The target is a DUF2314 domain-containing protein from Xanthomonadaceae.

Target sequence: MSARARRVGAVVLALLLAACGDRPAAPTPLERAARDEVVRVAAEDPAMRAAIARAQGSLDGFLALLDAAPPHVEHAAVKVGIRDGADTEYFWLGEVRRDGEGFVGTLDNAPRLVRTVRAGQRYRFARADIVDWLYYDRRENRMVGNFTGCALLAREPPAQAAEFRRAYRLRCD

Starting minibinder: MKKSELKKIFKKTKYEFLNLLGDREKYSDEEFEKQKKSYLKEFKELKKEMKKNKEFTDSEVFYVQWLVYYAENGKYII

Folding the sequences together gives this model.
């Protein structure tokens, strides 16, 4: 009989006792997406790697907008990897300011994996930790950026992905 | 109520709710759903108060909708 142990941290599971197909109900696609972290998805999904590359390749343009602070750019945020031992979890950080050679922002996600941070906490990070960016364009009434969000939505049923895009006014073309 | 006061209440309520979600395993299903519904009610009231206050832009009110959508649908990646 093989024991199926979940690894500490990212892969704690409903323990699978007796291998004969008797398992807890599978999480919905949205529940799986809510638990999947950018790092893990990127390792398994070329679309996520491409999204990160697109975000990082356009980061200078975003930072220039953040510095200029034009009135049509609202709710600017960056997605940042935060480590806790061997684990990395990604968070959206808002209210981003430059701080020395790095940045500081406020965690705008609930931690699910790492236990060293809480939502609402100010957190200092480096440019290299940034994997995505977004802002709301008040003139166009649209979320701009969030390339990793678009990559995650590509894994959802089309109706659910469309509803998410409508709710956040996110463009994924 | 003043815009600055509403913004402070919204930020505090937002982070409390987000930390409730992160602490999911500390609650029974019943206790969690009860608290989640209470926060949802608070967000809907805050959105309503923000809409009454002409100093709030449409985009500021719309940002609260992102959080309401998140709370109702469990999408955590925004």
């Amino acid at each position: 009989m093989s024991a199926r142990a979940r690894r500490v941290g990212a892969v704690v599971l409903a323990l699978l006792l007796a291998a004969c197909g008797d398992r807890p109900a599978a999480p919905t696609p949205l529940e799986r997406a809510a638990r999947d972290e950018v790092v893990r998805v990127a390792a398994e999904d070329p679309a996520m790697r491409a999204a990160i590359a697109r975000a990082q390749g356009s980061l200078d343009g975003f930072l220039a907008l953040l510095d200029a602070a034009p009135p049509h750019v609202e709710h600017a945020a960056v997605k940042v990897g935060i480590r806790d031992g061997a684990d990395t979890e990604y968070f959206w950080l808002g209210e981003v300011r430059r701080d020395g050679e790095g940045f500081v922002g406020t965690l705008d996600n609930a931690p699910r994996l790492v236990r060293t941070v809480r939502a609402g906490q100010r957190y200092r990070f480096a440019r290299a930790d940034i994997v995505d960016w977004l802002y709301y364009d008040r003139r166009e009434n649209r979320m701009v950026g969030n390339f990793t969000g678009c990559a995650l939505l590509a894994r959802e049923p089309p109706a659910q992905a469309a509803e998410f895009r409508r709710a956040y006014r996110l463009r994924c073309d | 109520m003043k815009k600055s006061e509403l913004k402070k209440i919204f930020k505090k309520t937002k982070y409390e709710f987000l930390n409730l979600l992160g602490d999911r395993e500390k609650y029974s299903d019943e206790e969690f759903e009860k608290q989640k519904k209470s926060y949802l009610k608070e967000f809907k009231e805050l959105k309503k108060e923000m809409k009454k206050n002409k100093e709030f832009t449409d985009s500021e009110v719309f940002y609260v909708q992102w959080l309401v959508y998140y709370a109702e649908n469990g999408k955590y990646i925004i």

All structures and outcomes here come from comparing predicted interfaces, and none is measured.

The first candidate makes two mutations in the binder, G22S and Y63K, and ranks about level with the start. On helix 1, serine adds a hydrogen bond to the backbone of target P111. On helix 3, lysine keeps tyrosine's contact with target H75 but loses its hydrogen bond to D108. Gain and loss may cancel, and the starting design remains the incumbent.

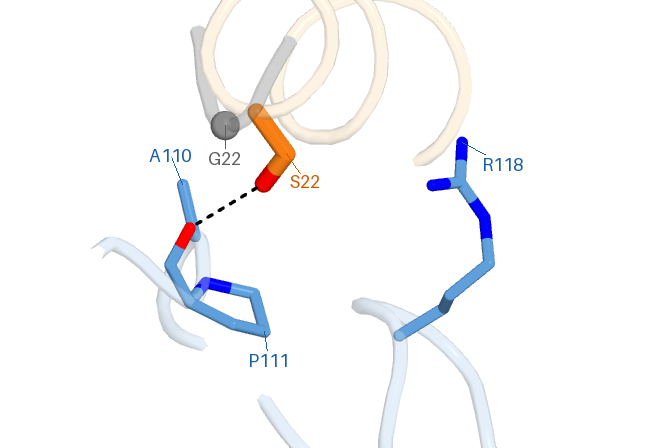
G22S near target A110, P111 and R118, with the old residue gray, the new one orange and the target's residues blue. Throughout, dashed lines are the polar contacts of just the one model drawn; the text follows the consensus of the predictions, so the two can differ.

With R24K and Y69L, predicted affinity falls. Neither side chain at binder position 24 holds a steady contact, so suspicion rests on helix 3. There, Y69 lies against target E163, F164, A167 and Y168, while the smaller leucine reaches only the last two.

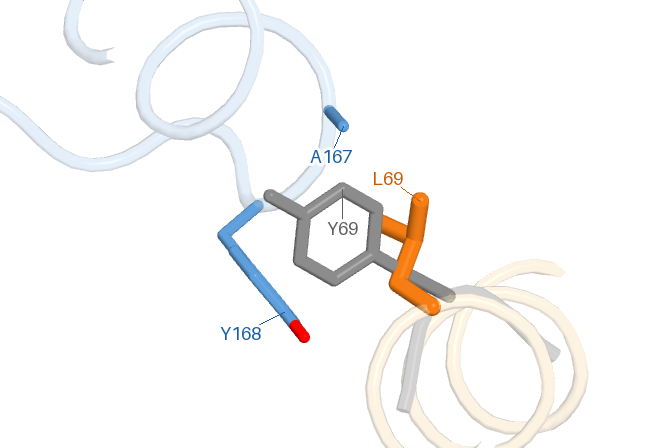
Y69L beside target A167 and Y168, with the old binder overlaid on the new pose.

The candidate carrying F62H and Y63E ranks worse. The original rings rest against the target, F62 on Y136 and R169, and Y63 on H75. Neither replacement keeps a stable contact, and the binder shifts. Making both neighbors more polar probably removes useful packing surface.

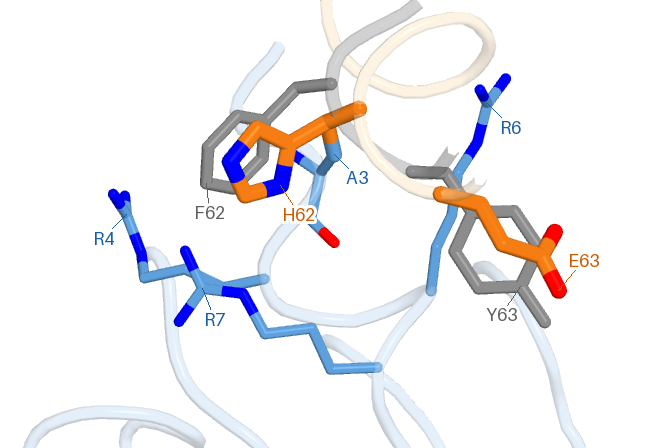
F62H and Y63E with target A3, R4, R6 and R7, the old binder overlaid on the new pose.

Y15M with F62K comes out far behind in the prediction. The binder gives up two aromatic rings, including the one that covers target T106, A119 and G120. Flexible chains may be poor substitutes, but the variant cannot be placed reliably, so its contacts are unknown.

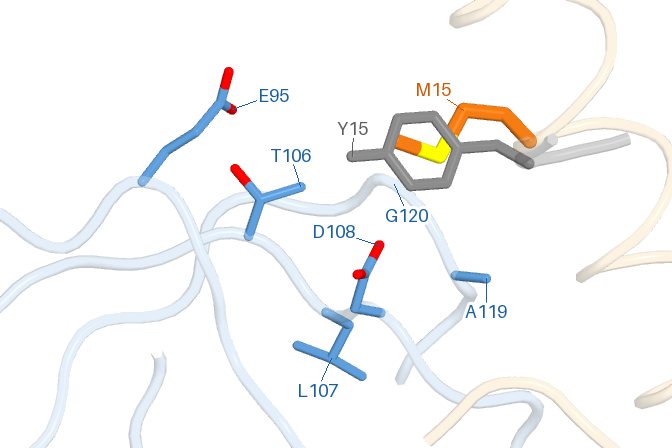
Y15M near target T106, A119 and G120, with the variant overlaid on the earlier pose.

Pairing G22S with R24K leaves the ranking essentially unchanged. Serine again bonds to the backbone of target P111, which glycine only grazes, and binder position 24 still has no steady partner. Elsewhere, binder I77 gains packing on target W92, while binder Y63 loses its bond to target D108. The incumbent stays.

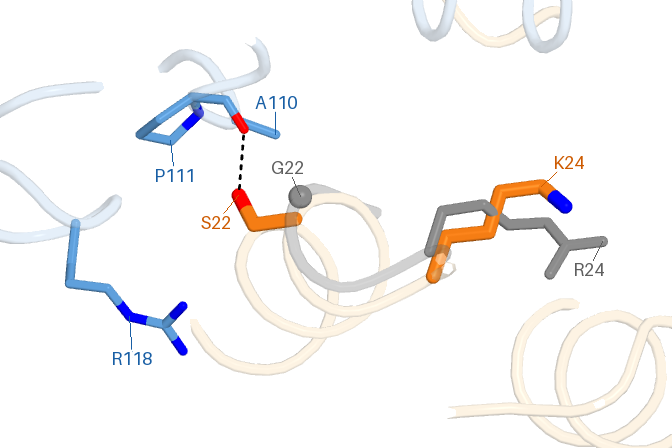
G22S and R24K, shown with target A110, P111 and R118.

For Y15M and L18Y, the predicted effect is strongly negative. Y18 keeps leucine's contacts and adds a hydrogen bond to target D108, but M15 retains only G120 of tyrosine's three target partners. The pose moves, breaking the salt bridge from binder K11 to target E95 and the bond from binder N19 to target A119. Both Y15M candidates fare badly, which suggests the ring matters, though neither isolates it.

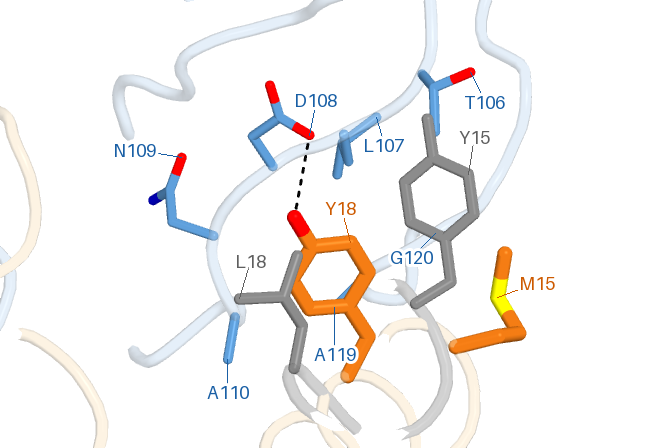
L18Y and Y15M among target T106, D108, A119 and G120.

A candidate with S59M and Y70I is inferior by the score. Methionine still touches target Y136 but lacks the hydroxyl that serine offers to target E74. Binder position 70 makes only glancing contact either way. As the binder shifts, its F62 leaves target Y136 and R169, so a small side chain at 59 may help seat helix 3.

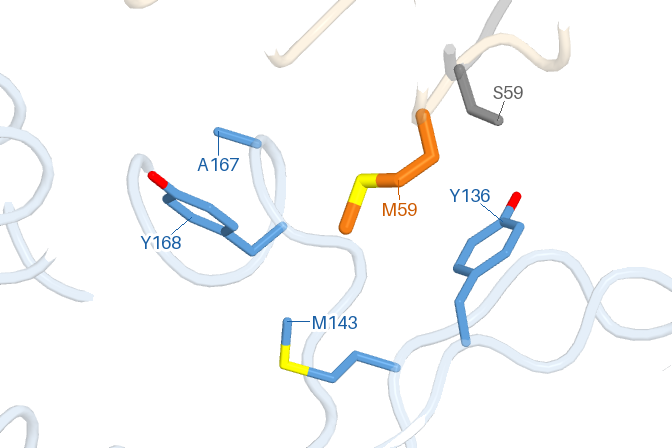
S59M with target Y136, M143, A167 and Y168, the old binder overlaid on the new pose.

D23H together with F62W ranks worse. Histidine gives up aspartate's salt bridge to target R118. Tryptophan bonds to the backbone of target A167 and lies along A167, Y168 and R169, but loses Y136 in a shifted pose. The missing charge, the bulkier ring or both could be responsible.

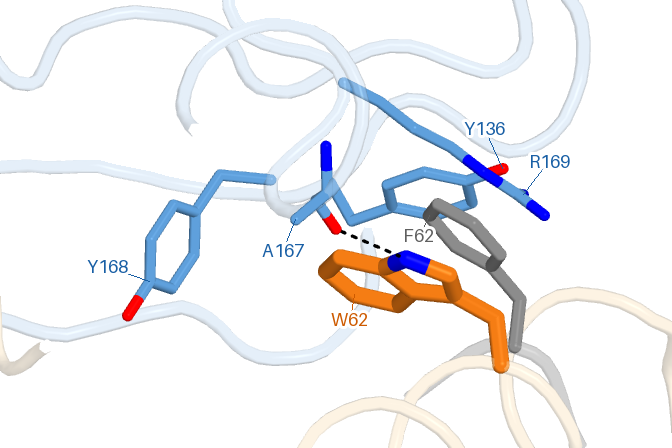
F62W beside target Y136, A167, Y168 and R169.

When S59D accompanies I77L, predicted affinity falls. Both positions lose steady contact, including serine's hydrogen bond to target E74 and isoleucine's backbone bond to target W92, and the binder moves. Aspartate near the acidic E74 plausibly brings repulsion, though the change in the binder's tail may also contribute.

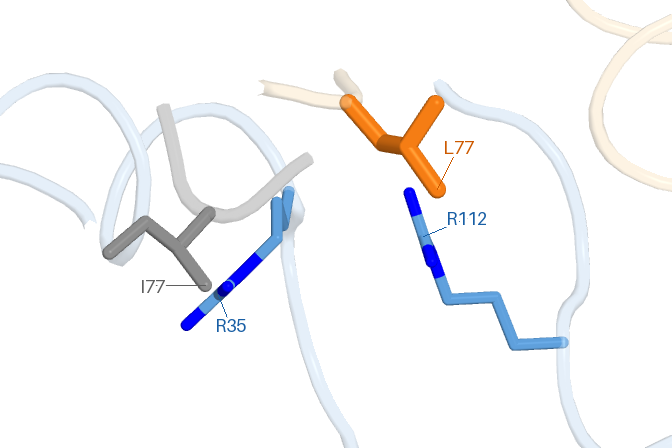
I77L with target R35 and R112, the old binder overlaid on the new pose.

L21I with Y63K comes out ahead in the prediction. Binder position 21 trades a backbone hydrogen bond to target R112 for packing against A110, a small nonpolar residue that suits isoleucine. K63 again keeps target H75 and loses D108. Farther away, binder I77 gains packing on target L134 and backbone bonds to N109 and Y168, although binder Y69 and K75 release target F164. The benefit may partly lie in this resettled tail, and neither mutation can claim it alone. Both enter the new incumbent.

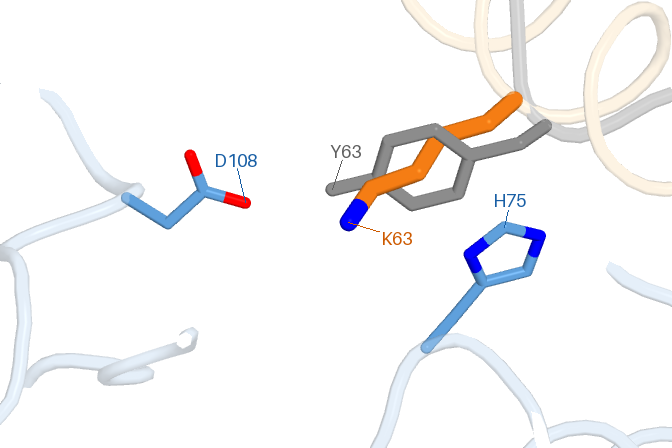
Y63K beside target H75 and D108.

On this background, G22S and R24K return, and the candidate ranks better. Glycine's backbone bond to target R115 gives way to a serine that both bonds to the backbone of target P111 and nestles against that residue. Binder Y15 gains a hydrogen bond to target D108, while binder K24 remains unengaged. Serine looks the likelier contributor, and since the same pair was neutral earlier, its value seems to depend on context. Both mutations are carried forward.

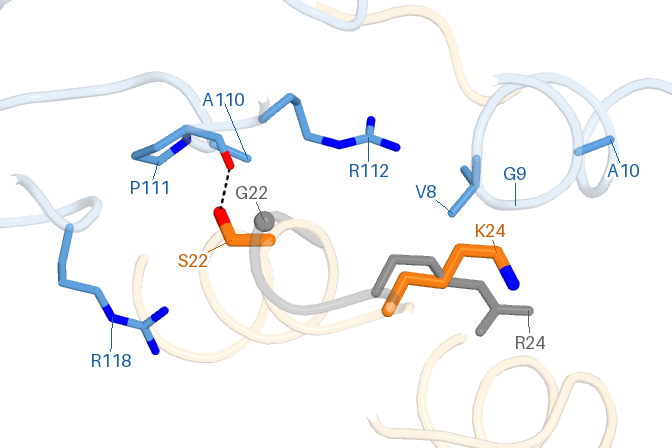
G22S and R24K, shown with target A110, P111, R112 and R118.

Adding Y69L and G74N has a negative predicted effect. In the incumbent, Y69 hydrogen-bonds to target E163 and lies against E163, A167 and Y168. Leucine holds none of these in the shifted pose, and the loop's new asparagine merely brushes target E31. This second setback with Y69L supports a preference for tyrosine's reach and hydroxyl.

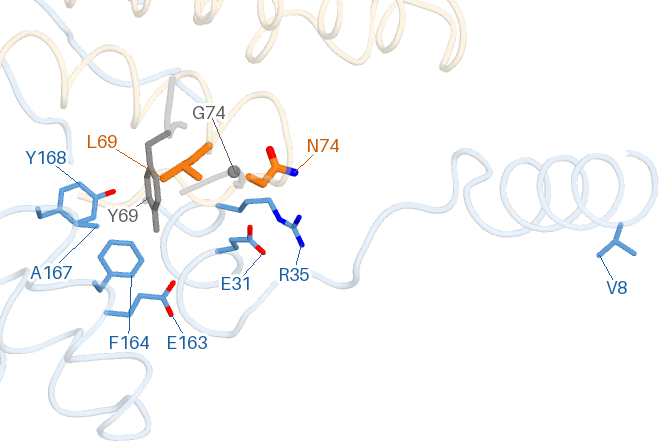
G74N and Y69L with target E31, E163, F164, A167 and Y168.

The combination of G74N and K75L is inferior by the score. Binder K75 leans on target L30 and makes a backbone bond to Y168, whereas leucine only skims that area. N74 again adds little. The pose changes and binder I77 loses its packing on target Y168, suggesting that the original loop helps position the tail.

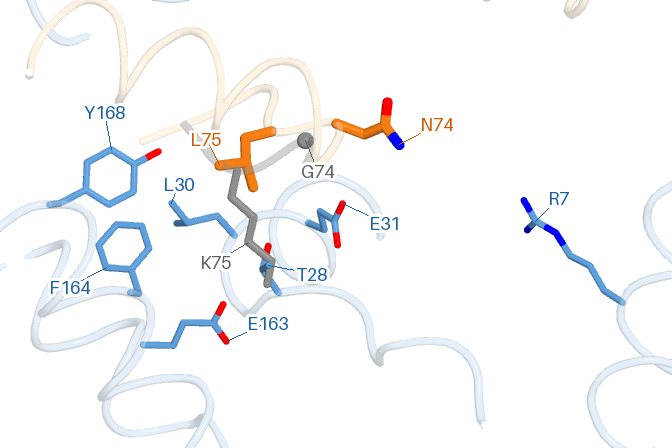
K75L and G74N near target T28, L30, E31 and Y168.

K63N plus E72K comes out behind in the prediction. Asparagine keeps the contact with target H75 and even adds a hydrogen bond to it, while binder position 72 has no lasting partner before or after. The pose shifts, but the contacts do not explain the decline.

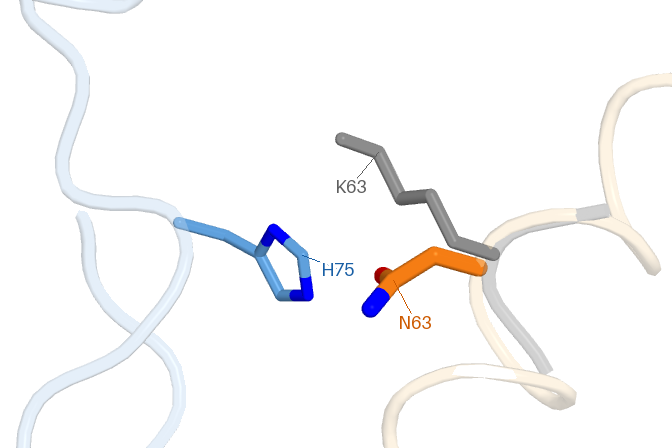
K63N beside target H75, with the old binder overlaid on the new pose.

With S59D and N73K, predicted affinity falls sharply. Each new side chain forms a salt bridge, D59 with target R169 and K73 with target E31. Yet serine's contacts with target E74 and Y136 vanish, and the displaced binder loses packing from its F62 to target R169 and from its I77 to target Y168. The new charge pairs apparently cannot repay the loss of the original fit.

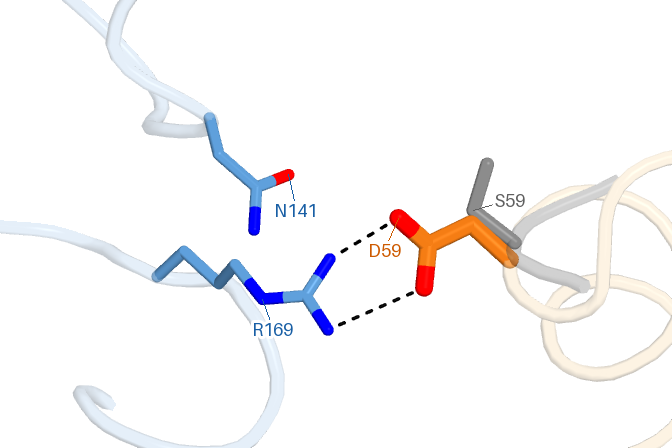
S59D near target N141 and R169, with the old binder overlaid on the new pose.

The candidate bearing I21V and D58E ranks worse. The incumbent's I21 touches both target A110 and R112, but valine, one carbon smaller, reaches only A110. Glutamate gives the previously unengaged position 58 a salt bridge to target R169, while the pose shifts and binder I78 leaves target F164. Either mutation could drive the loss.

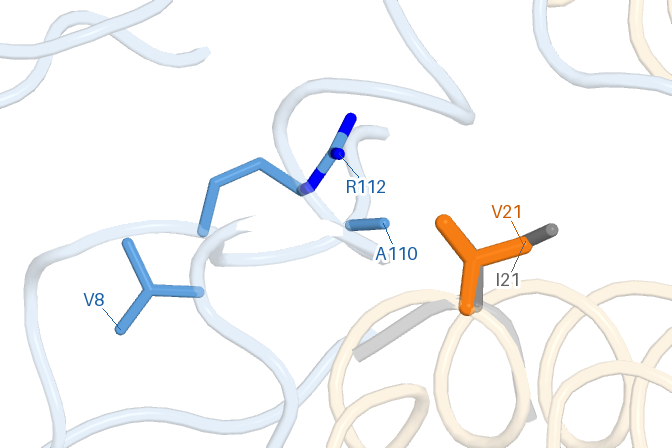
I21V beside target V8, A110 and R112.

For K11E with I21L, the predicted effect is negative. Reversing the charge at binder position 11 removes the salt bridge to target E95 and may repel that glutamate. Leucine, like valine, keeps target A110 but misses R112, and the binder again moves. The two costs cannot be separated.

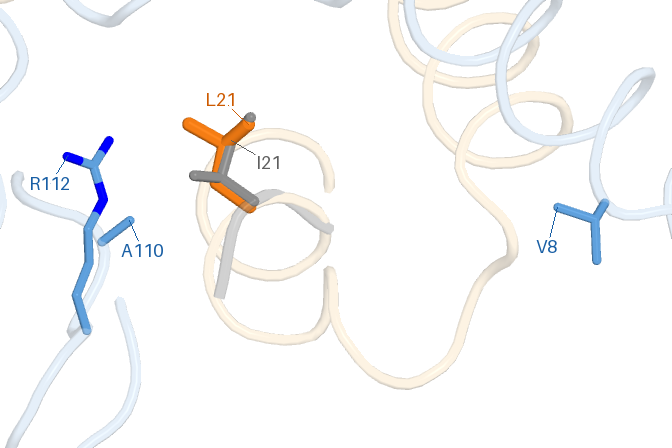
I21L beside target V8, A110 and R112.

The best design overall carries L21I, G22S, R24K and Y63K. It ranks better than the start, and its interface is predicted with confidence.

Final sequence: MKKSELKKIFKKTKYEFLNLISDKEKYSDEEFEKQKKSYLKEFKELKKEMKKNKEFTDSEVFKVQWLVYYAENGKYII

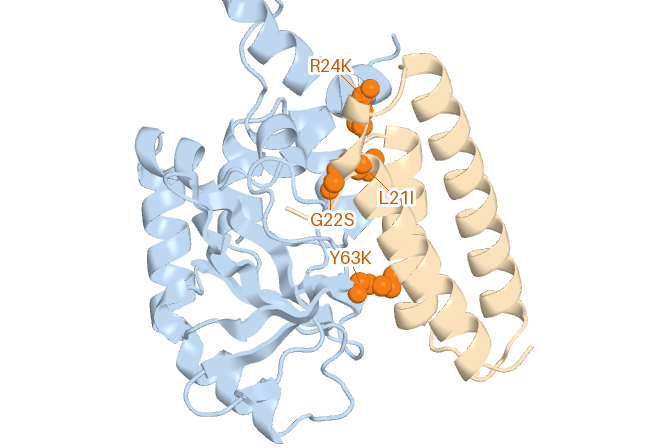
The whole final complex, with the target pale blue, the binder pale orange and the side chains that differ from the start as orange spheres.

So what does this target want? Because the mutations come in pairs, individual preferences are inferences. On binder helix 1, the predictions favor complementary charges: K11 facing target E95, K14 facing target D108 and D23 facing target R118. They also favor an aromatic Y15 over target T106, A119 and G120, an isoleucine at 21 spanning target A110 and R112, and, alongside I21 and K63, a serine at 22 bonding to target P111.

On binder helix 3, they favor a small, neutral hydrogen-bonding residue at 59 beside target E74, and the aromatic set F62, W66 and Y69 across the target surface around Y136, M143 and Y168. In the binder's tail, K75 rests on target L30, while the nonpolar I77 and I78 supply both packing and backbone hydrogen bonds.

The predictions discourage replacing the binder's rings at 15, 62 and 69, putting an acid at 11 or 59, and gaining a salt bridge at the expense of established packing.